# Antibody side chains against a Colletotrichum DUF1772 protein

The target was a DUF1772 domain-containing protein from Colletotrichum: MADSIQWTRVLQLVNLLGVTHLAGYQFGTDKIAMYSILKLNDKDTIVKLWFRGWDFGRVYGPAMVVGTAAVFGFLAWNDGIASPAFPFNLAAGLLMGAVGLYTQFRIFPVNDKLLEEHRIVIKAEKTDERAQGASVEVVRGWAADWKRLDIHRQLLAYLAAGAGLIAVLRS

The starting antibody Fv, numbered sequentially along each chain: VH: QVQLQESGPGLVKPSETLSLTCTVSGSSMSNADFHWVRQPPGKGLEGLGVIIGDFFPLYNSALMSRVTISKDNSKSQVSLKMSSLTAADTAVYYCARLDFEEMEMVWGQGTTVTVSS VL: DIQMTQSPSSLSASLGDRVTISCSASQGVGTRLNWYQQKPDGTVKLLIYYASRLQSGVPSRFSGSGSGTDYTLTISSLQPEDIATYYCQQSLFYPYTFGGGTKLEIK

Backbone model:
């Protein structure tokens, strides 16, 4: 009994640290990286810097979302519906699932525009040709949209972290 | 030129584990996504899974209890393991590499696997 | 899983013809629709990504269009080397799923 409770508690706390780390990552991305990128006037630099962050985030983001949602779901299942912690572990898991769905429906369309512009820029540099693509004003607009949409993911992650913390307190 | 070559046994018995290797040449293993896709005889393409970057696999949910995809950057190899084989697993198995820098995807030639007693 | 339905399942056309292949998704997939060509020898290549963008080295006679749930691959002037089976694939939600394929033959 005590040993199994200890391991479940450890898993719960590690998962809370994980979701909080993801929320912090998104905060830094939005307040530092994207804020700085949006002050640039060079289209090529905007898309290249955005791509660097995207390339890391496309691995880190899904891994953290899937991992933390799975643990919240397991904790809810393991605790059972009568537990005071159940609704908060379930809510945290659903909020992390919402991060994934929001990404696919709202952020992917903007990603796709910036990725294609990045491809155009890279191809032009390799062939030493002038790139035909969107203007810097249009590209900055896409980057601004990306940042605005990512702030919604950030809020969902913090709400999931808050729910996870309440679940710890109710465990 | 980026090239992928699948290798493994052509004939495997039911209930055994399939082990396939995709060997990559002409490019870095880093920051590329690798897909495994199969095609049963006379049928269409079916995705088995993807390994995103260096460590994050996603699997077809119908197969996820039986499939493992791994990547060994030092050997320039991506591996597929599939347990509990049945005749329904007879297919041509492909690997494919997706590079997001230039939005390029390269497929291997495929390797035929027959599951038969 | 998102079901992808291709039509027709097979098609015969003359050289120079305009060929159109349709793909329908069971739910919206936005721009996350790809087209692949599989030659008779089994070789597979990506033709179209993001619904309408041509992969490097793909002839300009190929084009893709569509949005939401309905997508089309078009070959403006059929050539002998276009004998193949064509597959659409959605890449919005894992598992990424393929259509049933359209086998193209030349009369």
């Amino acid at each position: 009994m005590a040993d199994s409770i200890q391991w479940t508690r450890v898993l719960q706390l590690v998962n809370l640290l994980g979701v909080t780390h993801l929320a912090g990552y998104q905060f830094g991305t939005d307040k530092i990286a994207m804020y700085s990128i949006l002050k640039l006037n060079d289209k090529d630099t905007i898309v290249k810097l955005w791509f660097r962050g995207w390339d890391f985030g496309r691995v880190y983001g899904p891994a953290m979302v899937v991992g933390t949602a799975a643990v919240f779901g397991f904790l809810a299942w393991n605790d059972g519906i009568a537990s005071p912690a159940f609704p908060f572990n379930l809510a945290a898991g659903l909020l992390m699932g919402a991060v994934g769905l929001y990404t696919q429906f709202r952020i992917f369309p903007v990603n796709d525009k910036l990725l294609e512009e990045h491809r155009i820029v890279i191809k032009a540099e390799k062939t030493d040709e002038r790139a035909q693509g969107a203007s810097v004003e249009v590209v900055r607009g896409w980057a601004a949209d990306w940042k605005r949409l990512d702030i919604h993911r950030q809020l969902l992650a913090y709400l999931a972290a808050g729910a996870g913390l309440i679940a710890v307190l109710r465990s | 030129q980026v090239q992928l070559q699948e290798s493994g046994p052509g004939l495997v018995k039911p209930s055994e584990t399939l082990s396939l290797t995709c060997t990559v040449s002409g490019s870095s293993m880093s920051n590329a996504d690798f897909h495994w896709v199969r095609q049963p005889p006379g049928k269409g393409l079916e995705g088995l899974g993807v390994i995103i970057g260096d460590f994050f696999p996603l699997y077809n949910s119908a197969l996820m209890s039986r499939v493992t995809i791994s990547k060994d950057n030092s050997k320039s190899q991506v591996s597929l393991k599939m347990s509990s084989l049945t005749a329904a697993d007879t297919a041509v198995y492909y690997c494919a590499r997706l590079d997001f820098e230039e939005m390029e995807m390269v497929w291997g030639q495929g390797t035929t696997v027959t599951v038969s007693s | 899983d998102i079901q992808m339905t291709q039509s027709p399942s097979s098609l015969s056309a003359s050289l120079g013809d305009r060929v159109t292949i349709s793909c329908s998704a069971s739910q919206g997939v936005g721009t996350r629709l790809n087209w692949y060509q599989q030659k008779p020898d089994g070789t597979v290549k990506l033709l179209i990504y993001y619904a309408s963008r041509l992969q490097s080295g793909v002839p300009s006679r190929f084009s893709g269009s569509g949005s939401g749930t309905d997508y089309t691959l078009t070959i403006s002037s059929l050539q002998p080397e276009d004998i193949a089976t064509y597959y659409c694939q959605q890449s919005l939600f894992y598992p990424y799923t393929f259509g049933g394929g359209t086998k193209l033959e030349i009369k």

All structures and binding effects described here were computed, not measured.

## Heavy and light loops on the target helices

Trial 1 paired heavy F55D with heavy E102D, and the predicted effect on binding was unfavorable. Heavy F55 had rested against target V59, whereas aspartate found no steady partner. Heavy D102 kept the salt bridge to target K126 but lost the packing there. Replacing a ring with a charge beside valine plausibly hurt, and the starting design remained the running best.

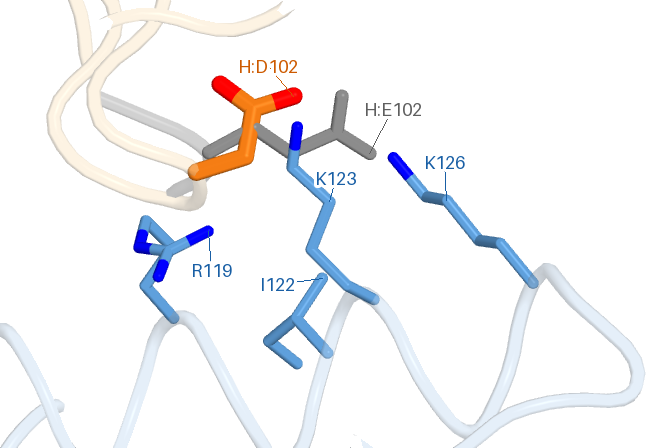
Heavy E102D near target R119, I122, K123 and K126, with the old side chain gray, the new one orange and target residues blue. In every panel, a dashed line is a polar contact in that particular model; the text follows the consensus of the predictions, so the two can differ.

In trial 2, the variant with light Y50W and light L92F was predicted to be affinity-enhancing. The larger W50 ring still lay against target D112 and also reached L115. Light F92 kept its backbone hydrogen bond to target Q104 and its packing on Q104 and F108, adding F105. Broader nonpolar contact apparently outweighed losses nearby, including the light T31 hydrogen bond to target D112. Both swaps were carried forward.

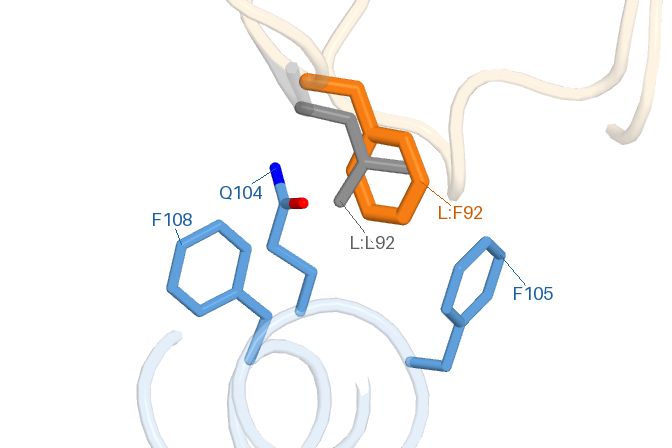
Light L92F beside target Q104, F105 and F108.

Introduced into the running best in trial 3, heavy F100Y and heavy E101Y produced a predicted gain in binding. Heavy Y100 met target F51, W54 and R58, as phenylalanine had. Heavy Y101 extended from target F51 to H118 and I122, with a backbone hydrogen bond to H118, while heavy E102 gained contacts with target I122 and K123. A ring probably suited this largely nonpolar patch better than glutamate. Both swaps were kept.

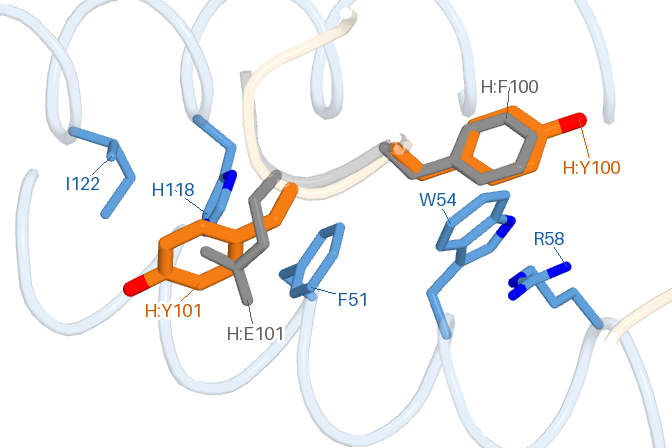
Heavy F100Y and E101Y among target F51, W54, R58, H118 and I122.

## Around target E116, K123 and F105

Trial 4 tried heavy E102D with light R53F; binding held steady, per model. The shorter heavy D102 gave up salt bridges to target K123 and K126 and only grazed R119. Light F53 lay against target E116, as arginine had. Some packing elsewhere also disappeared, so the contacts did not explain the tie. Neither swap was kept.

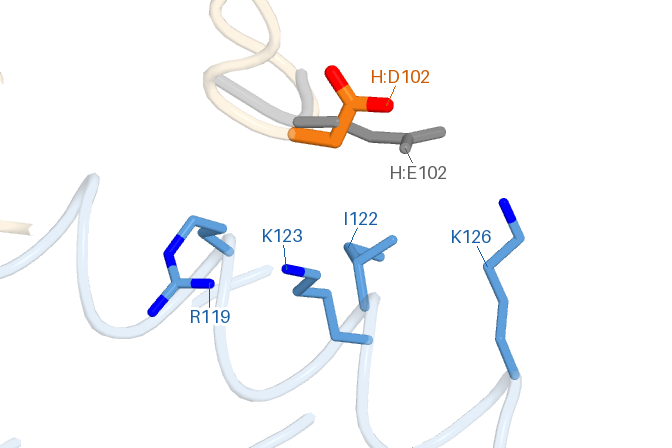
Heavy E102D near target R119, I122, K123 and K126.

In trial 5, the variant with light S56Y and light F92W behaved in the model as a binder equivalent to the running best. Light Y56 traded a hydrogen bond with target K123 for packing, and light R53 gained a salt bridge to target E116. Light W92 reproduced the contacts of phenylalanine, suggesting room for a larger ring but little use for it. The running best stood.

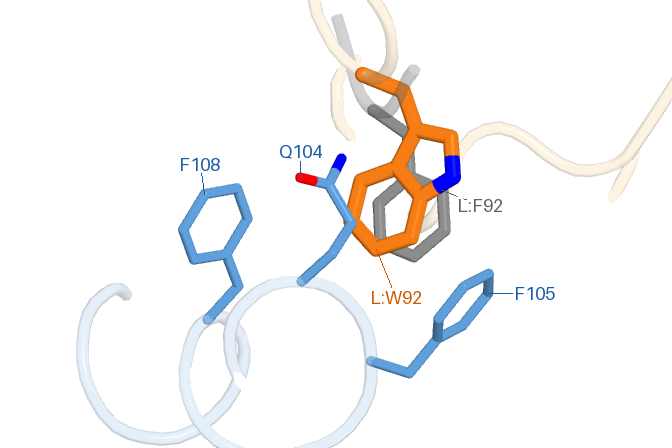
Light F92W beside target Q104, F105 and F108.

## The R58 and F108 surfaces of the target

Trial 6 combined heavy D33N and heavy I52L, with a strongly unfavorable predicted effect. Heavy D33 had formed a salt bridge with target R58, and heavy I52 had touched target V59. The variant could not be placed reliably. Neutralizing the charge was a plausible cause, although leucine's different branching may also have mattered.

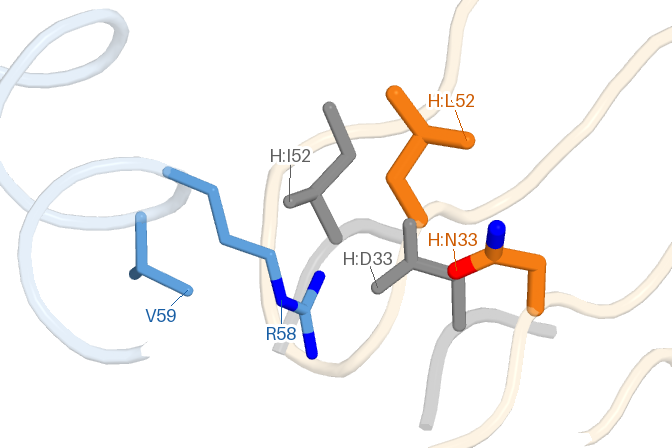
Heavy D33N and I52L with target R58 and V59.

The trial 7 variant, light R32K with light F93D, was predicted to be affinity-lowering. Light K32 preserved the salt bridge to target D112 but lost arginine's packing on F108, which light F92 also left. Light D93 merely brushed target Q104, where phenylalanine had covered Q104 and F105. Keeping the charge pair seemed insufficient once the target's rings lost their cover.

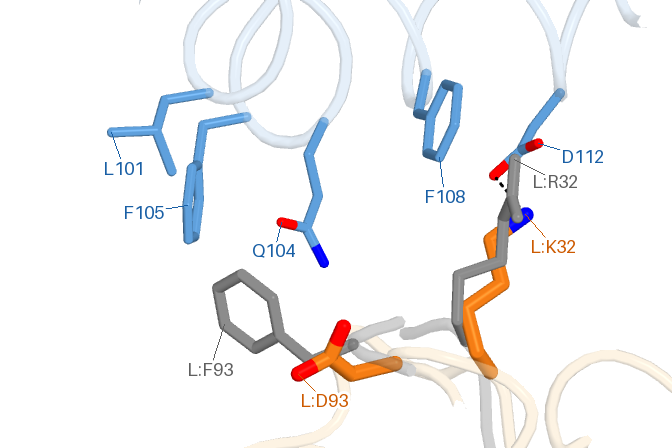
Light R32K and F93D near target L101, Q104, F105, F108 and D112.

In trial 8, heavy D33T and heavy Y100K produced a large loss in predicted binding, and no dependable binding geometry emerged. Threonine removed the acid that had paired with target R58. Lysine put a positive charge where a ring had met that same arginine and target F51 and W54. Either change could have disrupted the site.

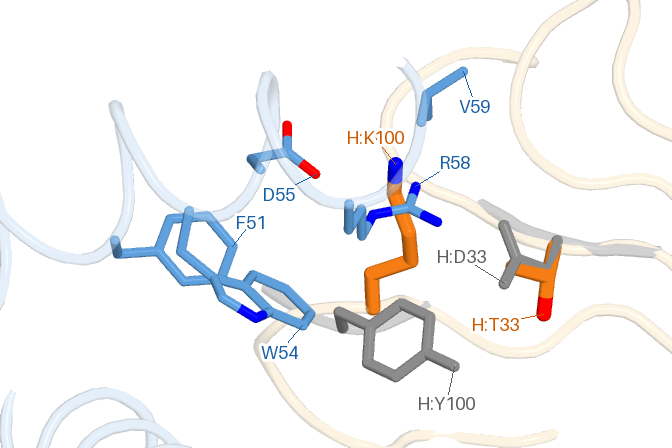
Heavy D33T and Y100K, overlaid on the earlier design's pose, with target F51, W54, D55, R58 and V59.

Trial 9 tested heavy I52Y with heavy Y100L; binding dropped sharply, per model, and the pose was uncertain. Tyrosine may have crowded the spot where isoleucine met target V59, while leucine offered no flat face to target F51, W54 and R58. The two effects could not be separated.

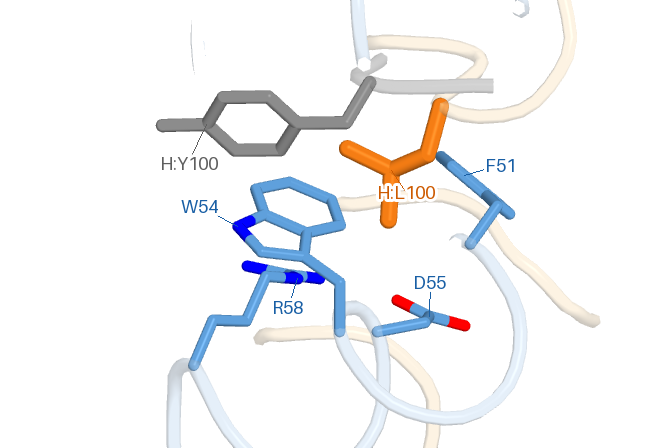
Heavy Y100L near target F51, W54, D55 and R58.

With heavy F55W and heavy F56T, the trial 10 variant behaved as a severely compromised binder in the model. The original phenylalanines had covered target V59, P62, A63 and V66. No trustworthy pose remained, but threonine was probably too small and polar for this surface, and tryptophan may have been too bulky.

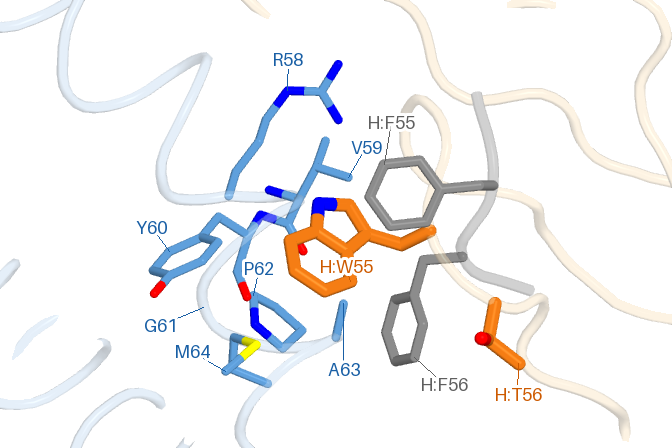
Heavy F55W and F56T, overlaid on the earlier design's pose, along target R58 through M64.

Trial 11 brought in heavy I52M and heavy Y100M, whose predicted effect was strongly unfavorable. Heavy M52 only skimmed target R58 and V59, and heavy M100 held target W54 while losing F51 and R58. Heavy F56 also slipped off target P62 and V66. Flexible nonpolar chains seemed poor substitutes for the branched and aromatic shapes.

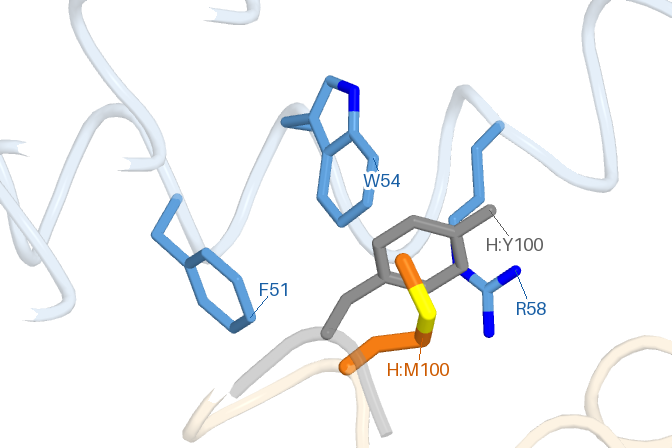
Heavy Y100M beside target F51, W54 and R58.

## Heavy CDR-H1 and CDR-H3

In trial 12, the variant with heavy M29H and heavy E102D was predicted to be affinity-enhancing. Methionine had made no stable target contact, and histidine only grazed target D55, but nearby heavy N31 gained hydrogen bonds to target D55 and R58. Heavy D102 surrendered the salt bridges to target K123 and K126, as in trial 4. An indirect adjustment of CDR-H1 was therefore a plausible explanation, though neither swap was tested alone. Both joined the running best.

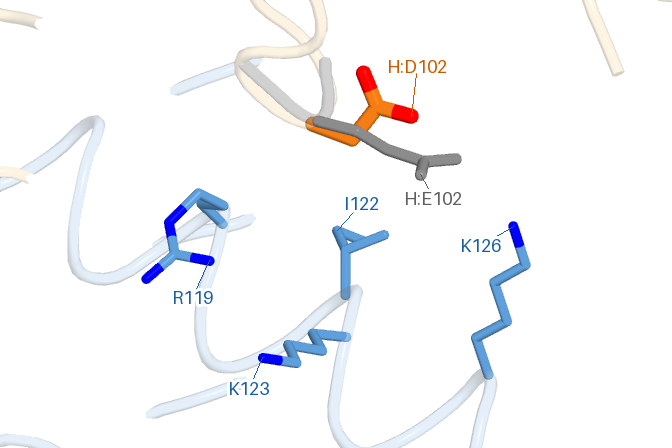
Heavy E102D near target R119, I122, K123 and K126.

Introduced in trial 13, heavy D33E and heavy Y100F produced a predicted loss in binding. Glutamate kept the charge but lost the salt bridge to target R58, suggesting that length mattered too. Heavy F100 held target W54 and R58 but not F51, although it had reached F51 in the starting design. Heavy N31 also lost its hydrogen bond to the target D55 backbone.

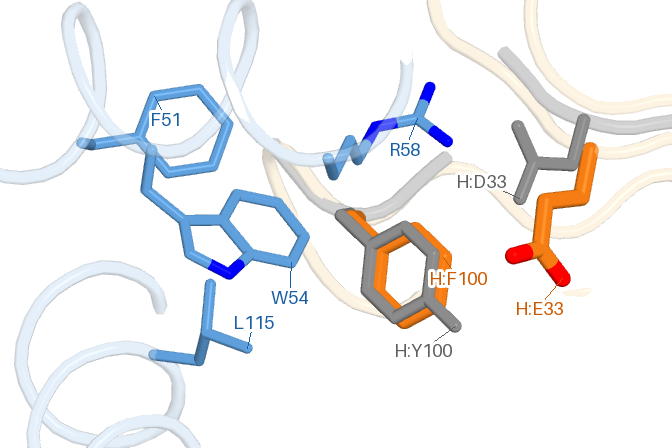
Heavy D33E and Y100F near target F51, W54, R58 and L115.

Trial 14 tried heavy Y100F with light F92L; modelled binding fell. Heavy F100 again missed target F51. Light L92 made only glancing contact with target Q104 and F108, losing F105 and the backbone hydrogen bond. Both reversions thinned the packing, so either could have contributed.

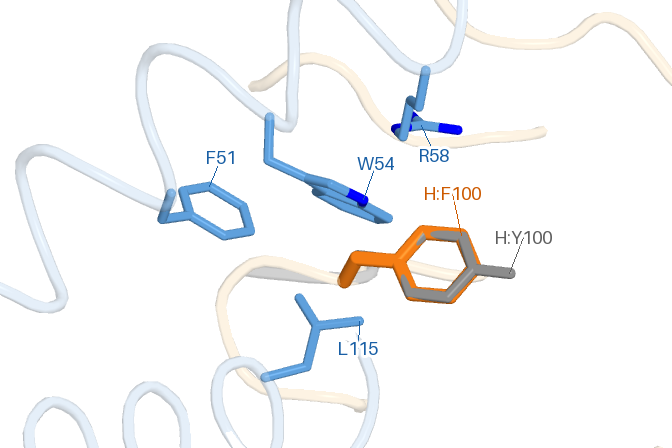
Heavy Y100F near target F51, W54, R58 and L115.

In trial 15, the variant with heavy Y100V and heavy Y101T behaved as a compromised binder in the model. Heavy V100 still touched target F51, W54 and R58. Heavy T101 kept target I122 and the backbone hydrogen bond to H118, but lost packing on F51 and H118. The smaller side chains probably buried less surface.

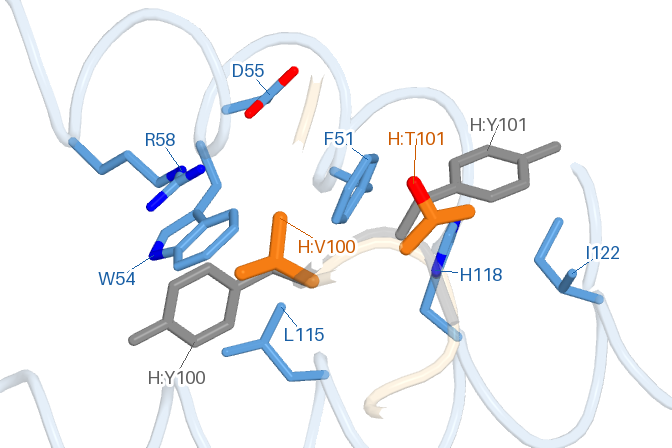
Heavy Y100V and Y101T among target F51, W54, R58, H118 and I122.

## The light chain along target Q104 to R119

Trial 16 applied light W50Y and light F92L, and the predicted effect was unfavorable. The reversions gave up packing on target L115 and F105, respectively, while light Y50 and T31 gained hydrogen bonds to target D112. As in trial 2, nonpolar coverage seemed worth more than extra polar contacts there.

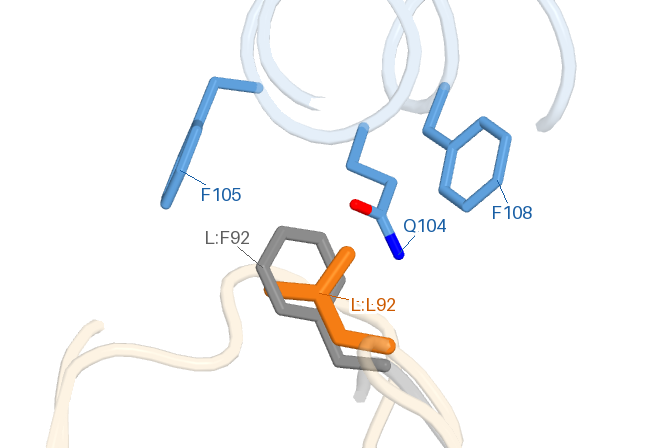
Light F92L beside target Q104, F105 and F108.

The trial 17 variant, light Y49Q with light F92L, was predicted to be strongly affinity-lowering. Light Y49, a framework residue, had hydrogen-bonded to target E116 and R119, whereas glutamine made no lasting contact. Light L92 retained only target F108. The drop exceeded those of the other F92L variants, hinting that the tyrosine's reach and rigidity mattered.

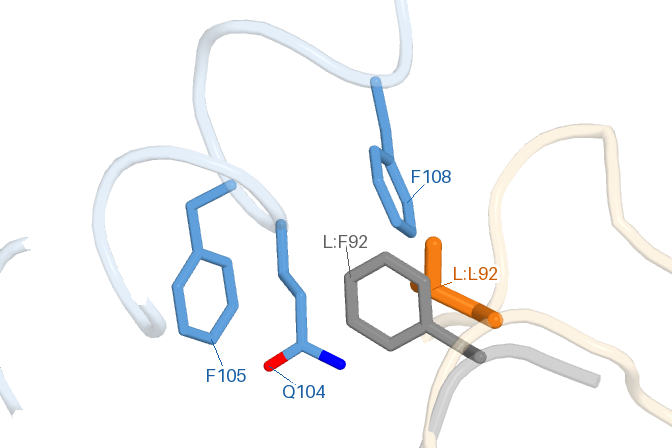
Light F92L with target Q104, F105 and F108.

## The whole interface

The best design came from trial 12 and carried heavy M29H, F100Y, E101Y and E102D with light Y50W and L92F. Its predicted binding was far better than that of the start, with a confidently modelled interface.

Its sequence was: VH: QVQLQESGPGLVKPSETLSLTCTVSGSSHSNADFHWVRQPPGKGLEGLGVIIGDFFPLYNSALMSRVTISKDNSKSQVSLKMSSLTAADTAVYYCARLDYYDMEMVWGQGTTVTVSS VL: DIQMTQSPSSLSASLGDRVTISCSASQGVGTRLNWYQQKPDGTVKLLIYWASRLQSGVPSRFSGSGSGTDYTLTISSLQPEDIATYYCQQSFFYPYTFGGGTKLEIK

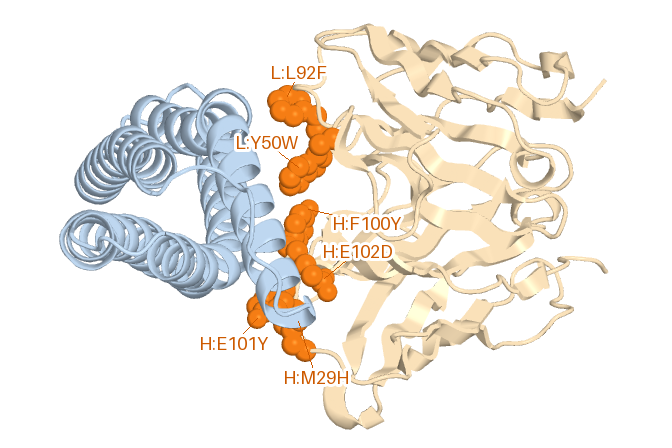
The final complex, with the target pale blue, the binder pale orange and side chains that differ from the start as orange spheres.

The predictions favored broad aromatic coverage of the target helices. That meant tyrosines at heavy 100 and 101 over target F51, W54, H118 and I122, and phenylalanines at heavy 55 and 56 from target V59 to V66, with heavy I52 beside them. On the light chain, it meant tryptophan at 50 reaching target L115, and rings at 92 and 93 against target Q104, F105 and F108.

The favored polar anchors were heavy D33 with target R58, heavy N31 with target D55 and R58 (seen with histidine at heavy 29), light R32 with target D112, and light Y49 with target E116 and R119. The salt bridges from heavy 102 appeared dispensable.

Although swaps were always tested in pairs, the predictions argued against shrinking the interface rings or replacing them with charges, altering heavy D33 or I52, and removing light Y49.